The binder covers a largely helical, acidic face of UPF0435 protein GTNG_0390 from Geobacillus thermodenitrificans. Glutamates and aspartates lie alongside a hydrophobic patch of isoleucine and methionine, while the adjoining loops supply a tryptophan and arginines.

Target sequence: MDLSKRSAENVEYMIEQLKQKLKVMNFDALKPSHFSEEWYDELKDIYEMVMKRETFSPSEMQAIVEELGNLRKK

Starting antibody Fv: VH: EVQLVQSGAEVKKPGSSVKVSCKASGYTFRKHGISWVRQAPGQGLEWMGEIIIRNGKTYYAQKFQGRVTITADESTSTAYMELSSLRSEDTAVYYCARIMYTRFNGLDYWGQGTLVTVSS VL: NFMLTQPHSVSESPGKTVTISCTRSSGSIGDRYVQWYQQRPGSAPTTVIYRDSERMSGVPDRFSGSIDSSSNSASLTISGLKTEDEADYYCQSFDLSITTRVFGGGTKLTVL

Predicted structure:
Amino acid sequence: MDLSKRSAENVEYMIEQLKQKLKVMNFDALKPSHFSEEWYDELKDIYEMVMKRETFSPSEMQAIVEELGNLRKK
Amino acid sequence: EVQLVQSGAEVKKPGSSVKVSCKASGYTFRKHGISWVRQAPGQGLEWMGEIIIRNGKTYYAQKFQGRVTITADESTSTAYMELSSLRSEDTAVYYCARIMYTRFNGLDYWGQGTLVTVSS
Amino acid sequence: NFMLTQPHSVSESPGKTVTISCTRSSGSIGDRYVQWYQQRPGSAPTTVIYRDSERMSGVPDRFSGSIDSSSNSASLTISGLKTEDEADYYCQSFDLSITTRVFGGGTKLTVL
Repeated sequence: MDLSKRSAENVEYMIEQLKQKLKVMNFDALKPSHFSEEWYDELKDIYEMVMKRETFSPSEMQAIVEELGNLRKK
Repeated sequence: EVQLVQSGAEVKKPGSSVKVSCKASGYTFRKHGISWVRQAPGQGLEWMGEIIIRNGKTYYAQKFQGRVTITADESTSTAYMELSSLRSEDTAVYYCARIMYTRFNGLDYWGQGTLVTVSS
Repeated sequence: NFMLTQPHSVSESPGKTVTISCTRSSGSIGDRYVQWYQQRPGSAPTTVIYRDSERMSGVPDRFSGSIDSSSNSASLTISGLKTEDEADYYCQSFDLSITTRVFGGGTKLTVL
């Protein structure tokens, strides 16, 4: 996937990959439809950080999910 | 060009409060957060807290929890930091700075700083 | 919780190269981006490096940032030193576990 291109398809891709990597089972916070291209660069930055690491502590996961929540549509 | 212009220097007595303003220009205010960092004389940079403008959420360093309040007014593109129960060790230059993307990123533009002196 | 440790001071002659280190005490330096701020005497900080190695607009290419996983550190390297580079330099990262910005203690660069 070429994430340098802003698109709704890439938003969906990043959200689905984040869901899988963070293993968050109840996903009201992480549905692709809740995110727009308005915050694309911000989402991509979080995505790249998460994909570089193998594991996260519970507190780190909470921080990541909260920051993703700050990017949701109002 | 991005600018953050802070209010002028203040002299305060112990036990009082100070409220520093940070007026932003040159960008869409709600697209970025504002962070507050202070520097005591001869000392390093110390993070105090920050606000995400688009949703109003605030985050505070544990040291300042309960004494600091960070707010913003989108209509004037201005962020505020209020520090209460001032002590002499709160004498410092207070900076506002713009958050690049998310809270996990750095600060890209800084205000000029506001000297707050707490003395009897 | 982690700390970022910088040397208190470094010095070098004009035209030479200096490296300022920023060592993370626990966890990996690569867990979150490192920024570098320059503060000239009497002035507000300015951002010179973000995302480990990206230069802010207007920052000369003689400033560079890097990460060394083996020493768990970030570095700011300034080549072709000029007297105007004399300043305090701060590294900064983010502690996800406590959602806190962490600054290094600062390094005073003297250009002799």

Binder residues are marked HC (heavy chain) or LC (light chain), and unmarked residues belong to the target. Numbering is sequential along each chain and follows no antibody scheme. All structures and outcomes come from comparing computer models of the complex, and none is measured.

## Candidate 1

Incorporating isoleucine in place of both HC Arg54 and HC Phe104 is predicted to reduce affinity. In CDR-H3, the phenylalanine rests against Met49, Ile64 and Glu67, whereas isoleucine reaches Ile46 and Met49. In CDR-H2, HC Ile54 keeps contact with Trp39 but loses the hydrogen bond to the Asn70 backbone. Either loss could matter. The starting design remains the parent sequence, on which the next substitutions are made.

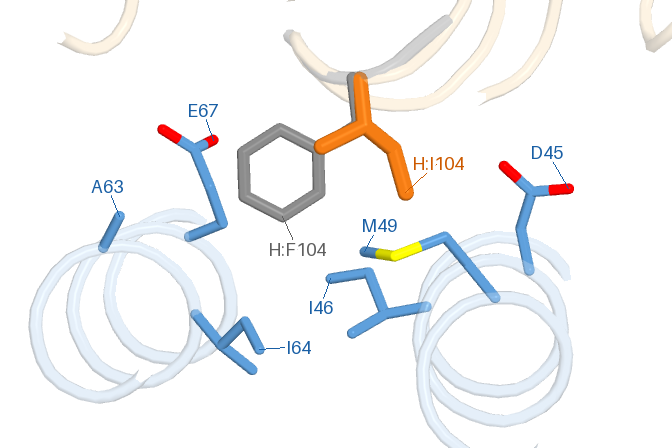
Isoleucine (orange) in place of HC Phe104 (gray), with target residues including Ile46, Met49, Ile64 and Glu67 in blue. Each close-up shows one of several predicted models, with close polar atoms joined by dashes; the text counts only contacts that most of the models share.

## Candidate 2

Tyrosine in place of HC Arg30, with arginine in place of HC Lys31, appears to improve predicted binding. In CDR-H1, HC Tyr30 trades a salt bridge to Glu38 for a hydrogen bond and leans on Trp39. HC Arg31 keeps lysine's Trp39 contact, adding a Glu42 salt bridge and a hydrogen bond to the Glu38 backbone. Together they probably fit this aromatic, acidic edge more closely, and both carry forward.

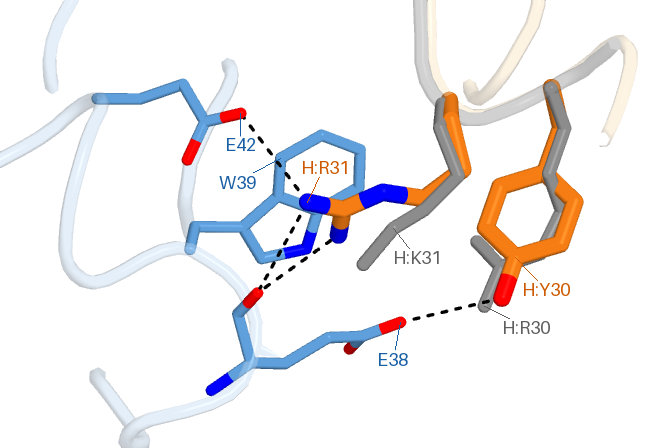
Tyrosine and arginine in place of HC Arg30 and HC Lys31, with Glu38, Trp39 and Glu42.

## Candidate 3

This candidate has tryptophan in place of HC Arg31, tyrosine in place of HC Lys57, asparagine in place of LC Tyr33 and glutamate in place of LC Leu96. Relative to the parent sequence, it seems to strongly disfavor modelled complex formation. Its placement is too uncertain to assign new contacts. Losing arginine's Glu42 salt bridge could hurt, as could putting an acid where leucine meets Glu60. Nothing is kept.

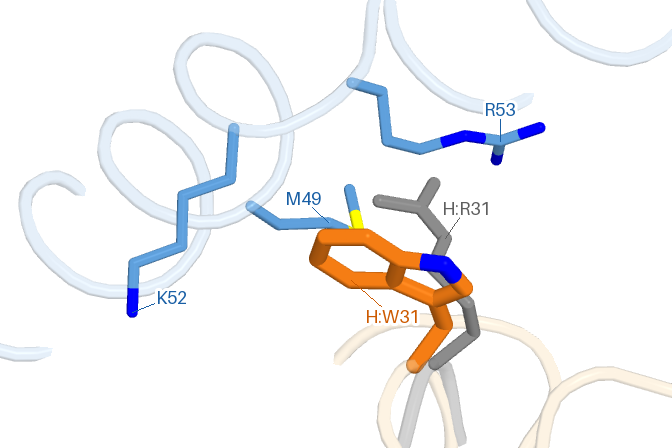
Tryptophan in place of HC Arg31, with Met49, Lys52 and Arg53, and the old binder overlaid on the new pose.

## Candidate 4

Here lysine stands in place of HC Tyr101, glutamine in place of LC Arg32, valine in place of LC Ile98 and arginine in place of LC Thr99. Predicted binding after these substitutions is stronger. HC Lys101 lies along Asp41, Glu42 and Asp45, where tyrosine meets only Glu42. In CDR-L3, where threonine grazes Ala63, LC Arg99 contacts Gln62 and Ala63 and pairs with Glu66. LC Gln32 eases off Met49, and neither residue at LC 98 makes lasting contact. Charge complementarity may help, though no substitution is isolated. All carry forward.

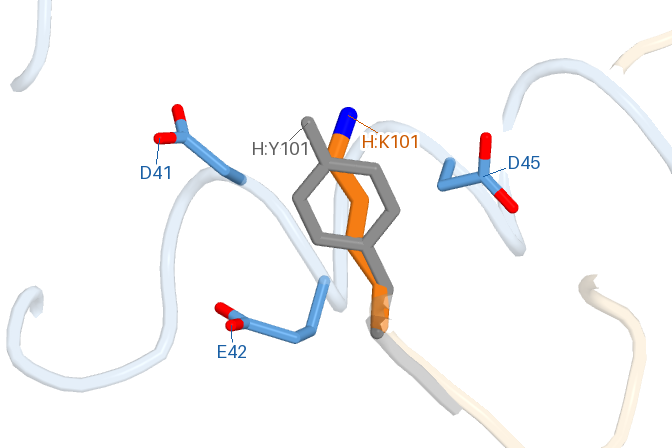
Lysine in place of HC Tyr101, with Asp41, Glu42 and Asp45.

## Candidate 5

Leucine in place of HC Ile52, isoleucine in place of HC Met100 and serine in place of HC Asn105 may render the binder slightly more potent in the predictions. HC Leu52 settles against Asn70, which isoleucine only brushes, so its different branching may fit better. Serine preserves the hydrogen bond to Asp45, and HC 100 still lacks a stable target contact. This becomes the parent sequence.

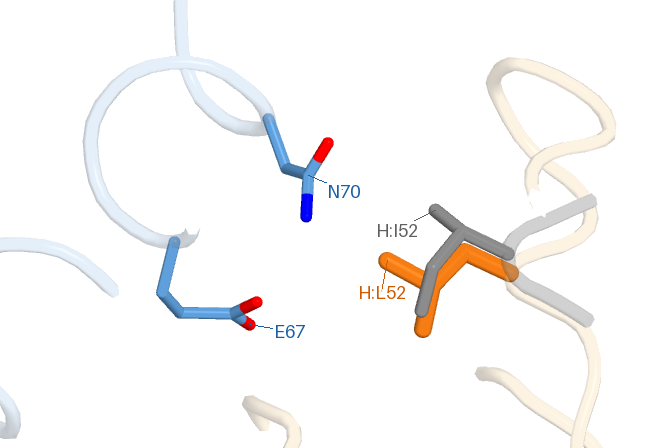
Leucine in place of HC Ile52, with Glu67 and Asn70.

## Candidate 6

Now, with tyrosine in place of LC Asp31, histidine in place of LC Tyr33 and glycine in place of LC Arg99, predicted binding stays about where it is. Salt bridges to Arg53 and Glu66 disappear, along with LC Tyr33's contact with Met49. A new bridge from HC Lys101 to Asp45 may compensate, or the lost contacts may contribute little. The parent sequence stands.

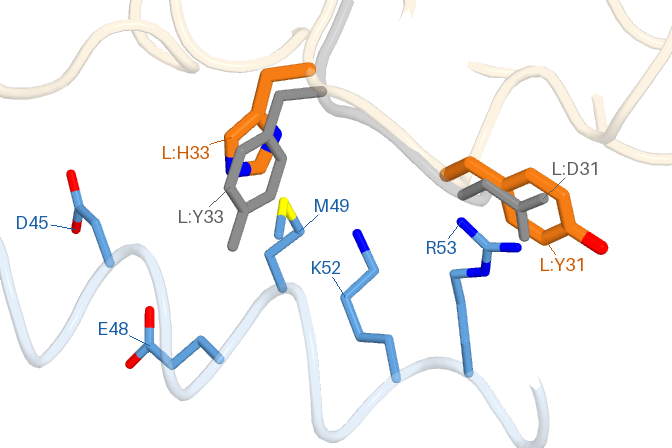
Tyrosine and histidine in place of LC Asp31 and LC Tyr33, with Met49, Lys52 and Arg53.

## Candidate 7

Incorporating tryptophan in place of LC Gly30, threonine in place of LC Gln32 and methionine in place of LC Tyr33 is predicted to leave affinity much the same. Within CDR-L1, tryptophan adds packing against Lys52, and threonine picks up Met49 as LC 33 releases it. Elsewhere, HC Arg54 loses its hydrogen bonds to the target backbone. Gains and losses may cancel, and the substitutions are dropped.

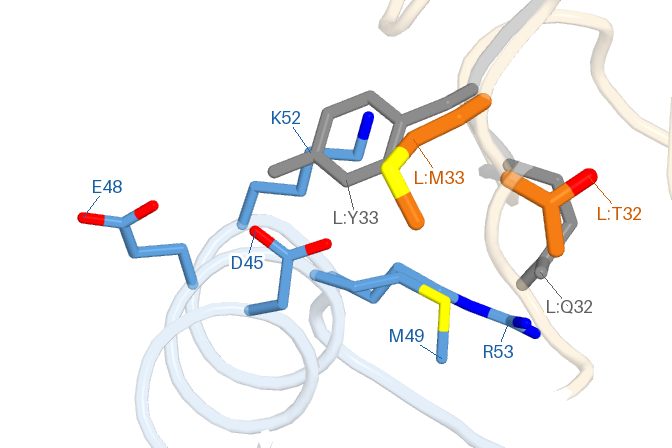
Threonine and methionine in place of LC Gln32 and LC Tyr33, with Asp45, Met49 and Lys52.

## Candidate 8

Valine in place of HC Arg31, with arginine in place of LC Leu96, appears to impair predicted binding. The short valine scarcely reaches Trp39 and forfeits the bonds to Glu38 and Glu42. LC Arg96 gains a Glu60 salt bridge, but leaves Ile64 and approaches the similarly charged Arg53. Either site could be responsible, and neither substitution is kept.

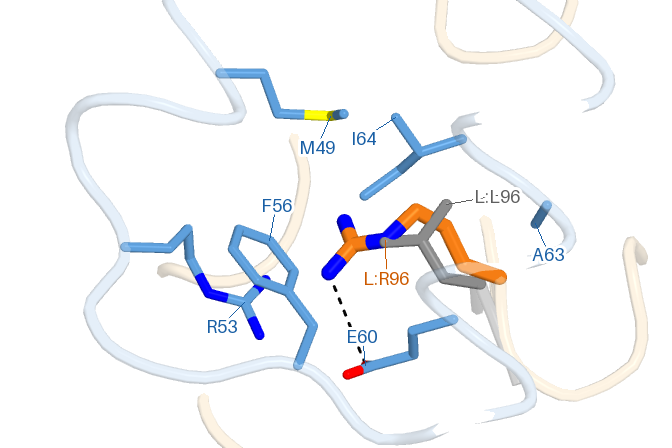
Arginine in place of LC Leu96, with Met49, Arg53, Glu60 and Ile64.

## Candidate 9

This candidate has lysine in place of HC Tyr59, glutamine in place of LC Gly30, and histidine in place of both LC Arg51 and LC Ser97. Relative to the parent sequence, it seems to disfavor modelled complex formation. Lysine exchanges hydrogen bonds to Glu66 and Asn70 for a Glu66 salt bridge. In CDR-L2, bridges to Asp45 and Glu48 dwindle to a hydrogen bond with Asp45. LC Gln30 keeps its backbone bond to Lys52. LC His97 bonds to Ser57 and Glu60 as well as Ser59, apparently without offsetting the losses. The parent sequence stays.

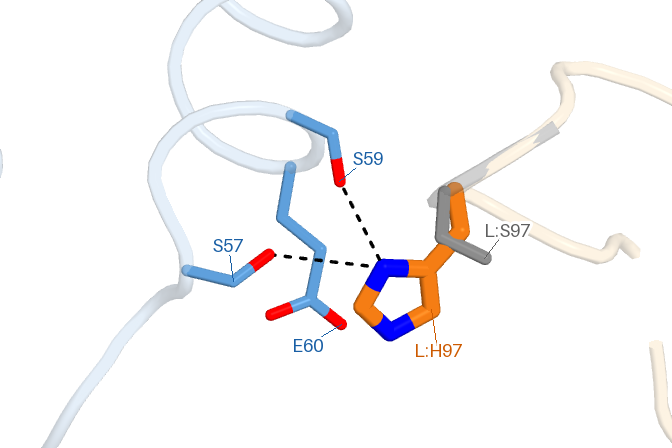
Histidine in place of LC Ser97, with Ser57, Ser59 and Glu60.

## Candidate 10

After putting arginine in place of HC Thr102, tyrosine in place of LC Asp31 and isoleucine in place of LC Gln32, predicted binding is far weaker. Threonine sits among Glu42, Ile46 and Glu67, whereas arginine gains an Asp45 salt bridge but loses Glu67. LC Ile32 meets Met49, and LC Tyr31 gives up the Arg53 bridge. Since candidate 6 tolerates that tyrosine, the bulky arginine is the likelier cause, though it is not tested alone. Nothing carries forward.

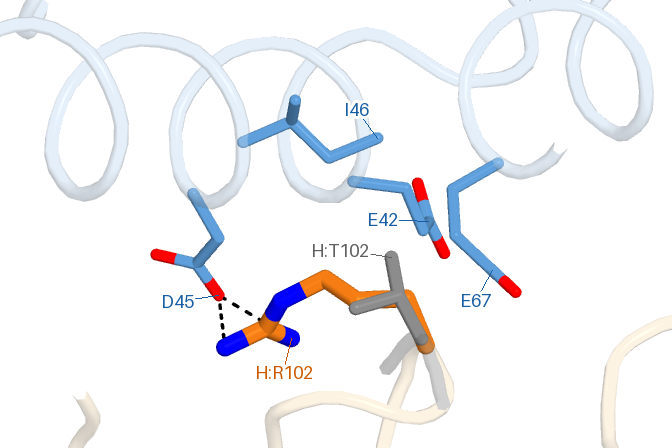
Arginine in place of HC Thr102, with Glu42, Asp45, Ile46 and Glu67.

## Candidate 11

Glycine in place of HC Ser105 and glutamine in place of LC Arg99 may leave the binder about equally potent in the predictions. Serine's bond to Asp45 vanishes, and glutamine keeps Ala63 while turning the Glu66 salt bridge into a hydrogen bond. HC Arg103 gains a bridge to Glu67, perhaps compensating. The parent sequence is unchanged.

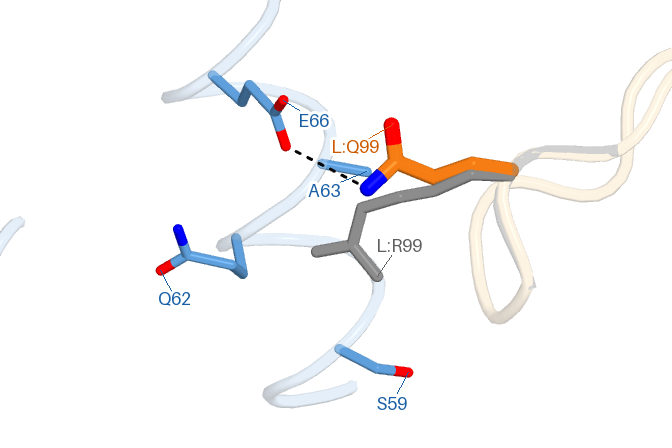
Glutamine in place of LC Arg99, with Gln62, Ala63 and Glu66.

## Candidate 12

Now, with lysine in place of HC Arg31, methionine in place of HC Ile100 and arginine in place of LC Met56, predicted binding holds roughly steady. Lysine retains Trp39 without arginine's bonds to Glu38 and Glu42, suggesting that those bonds are dispensable here. The other positions make no consistent target contact before or after. These substitutions are set aside.

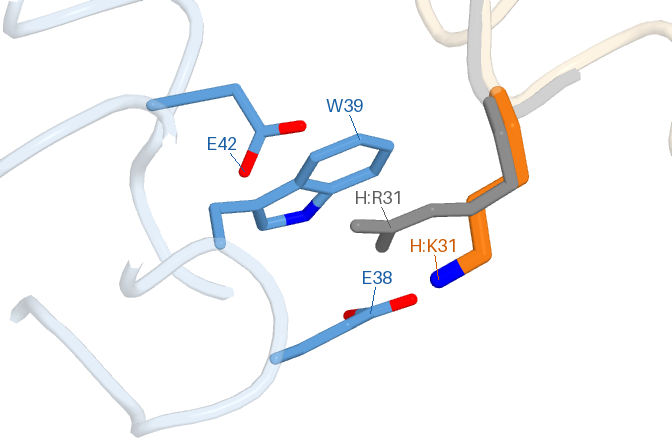
Lysine in place of HC Arg31, with Glu38, Trp39 and Glu42.

## Candidate 13

Incorporating lysine in place of HC Arg31, methionine in place of HC Ile100 and tyrosine in place of HC Lys101 is not expected to alter affinity appreciably. HC Lys31 keeps Trp39 and pairs with Glu38 instead of Glu42, while HC 100 remains without steady contact. Tyrosine covers the same acids as HC Lys101, so positive charge there seems optional. The parent sequence is retained.

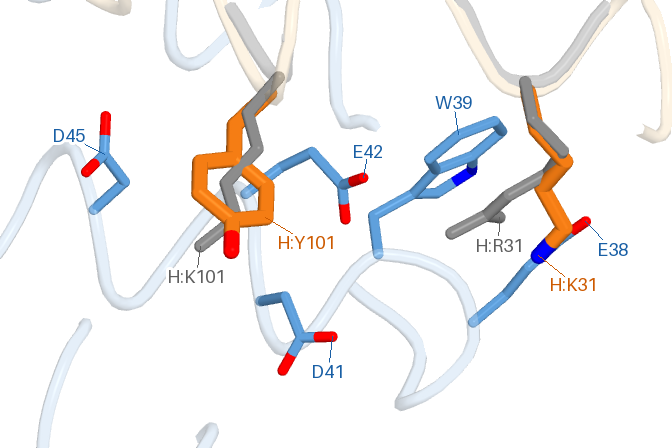
Tyrosine and lysine in place of HC Lys101 and HC Arg31, with Glu38, Trp39, Asp41, Glu42 and Asp45.

## Candidate 14

Combining isoleucine in place of HC Arg54, lysine in place of both HC Arg103 and LC Tyr33, and methionine in place of LC Arg99 appears to impair predicted binding. HC Ile54 loses Trp39, Leu71 and the hydrogen bonds to the Asn70 and Arg72 backbones. HC Lys103 preserves the Glu67 contacts, LC Lys33 trades Met49 for bridges to Asp45 and Glu48, and LC Met99 loses the Glu66 bridge. The binder shifts and CDR-H1 slips off Trp39, which may outweigh the new charge pairs. None is adopted.

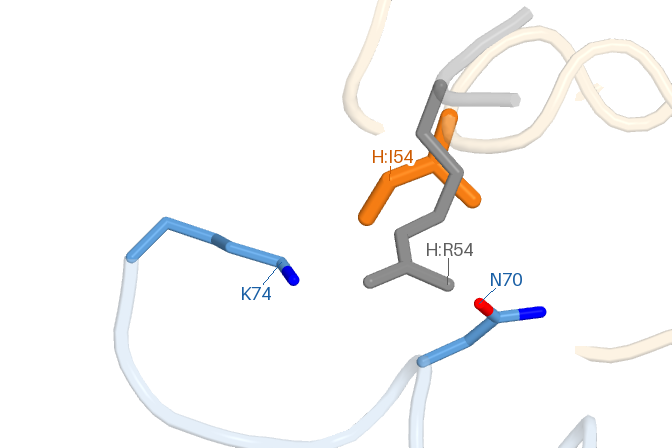
Isoleucine in place of HC Arg54, with Asn70 and Lys74, and the old binder overlaid on the new pose.

## The design and its interface

Candidate 5 is the best overall, with a confidently modelled interface and far better predicted binding than the start.

Its sequence: VH: EVQLVQSGAEVKKPGSSVKVSCKASGYTFYRHGISWVRQAPGQGLEWMGEILIRNGKTYYAQKFQGRVTITADESTSTAYMELSSLRSEDTAVYYCARIIKTRFSGLDYWGQGTLVTVSS VL: NFMLTQPHSVSESPGKTVTISCTRSSGSIGDQYVQWYQQRPGSAPTTVIYRDSERMSGVPDRFSGSIDSSSNSASLTISGLKTEDEADYYCQSFDLSVRTRVFGGGTKLTVL

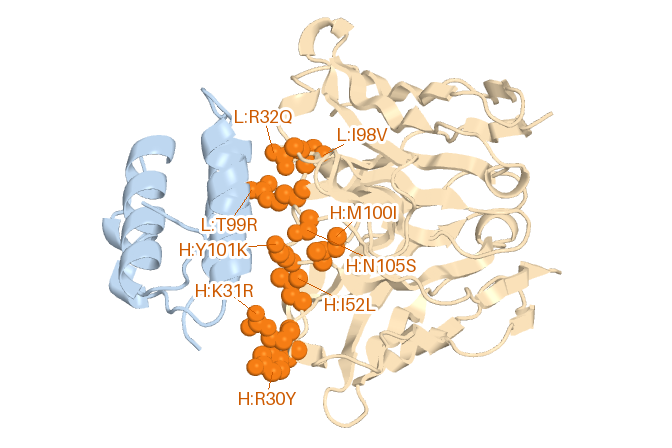
The final complex, with the target pale blue, the binder pale orange and side chains that differ from the start as orange spheres.

The predictions favor covering the hydrophobic patch of Ile46, Met49 and Ile64 with aromatic HC Phe104, compact HC Thr102 and nonpolar LC Leu96. Around Trp39, they favor HC Tyr30, a long basic residue at HC 31, and HC Arg54. Along the acidic helices, they favor LC Arg51 pairing with Asp45 and Glu48, and HC Tyr59 bonding to Glu66 and Asn70. Because substitutions always come in groups, these assignments are inferences.

HC 100, HC 101, HC 105, LC 99 and much of CDR-L1 seem more permissive. The predictions argue against branched hydrophobic residues at HC 31 and HC 54, bulk at HC 102 and either charge at LC 96. Even on this acidic surface, they do not favor adding a salt bridge at the expense of existing packing.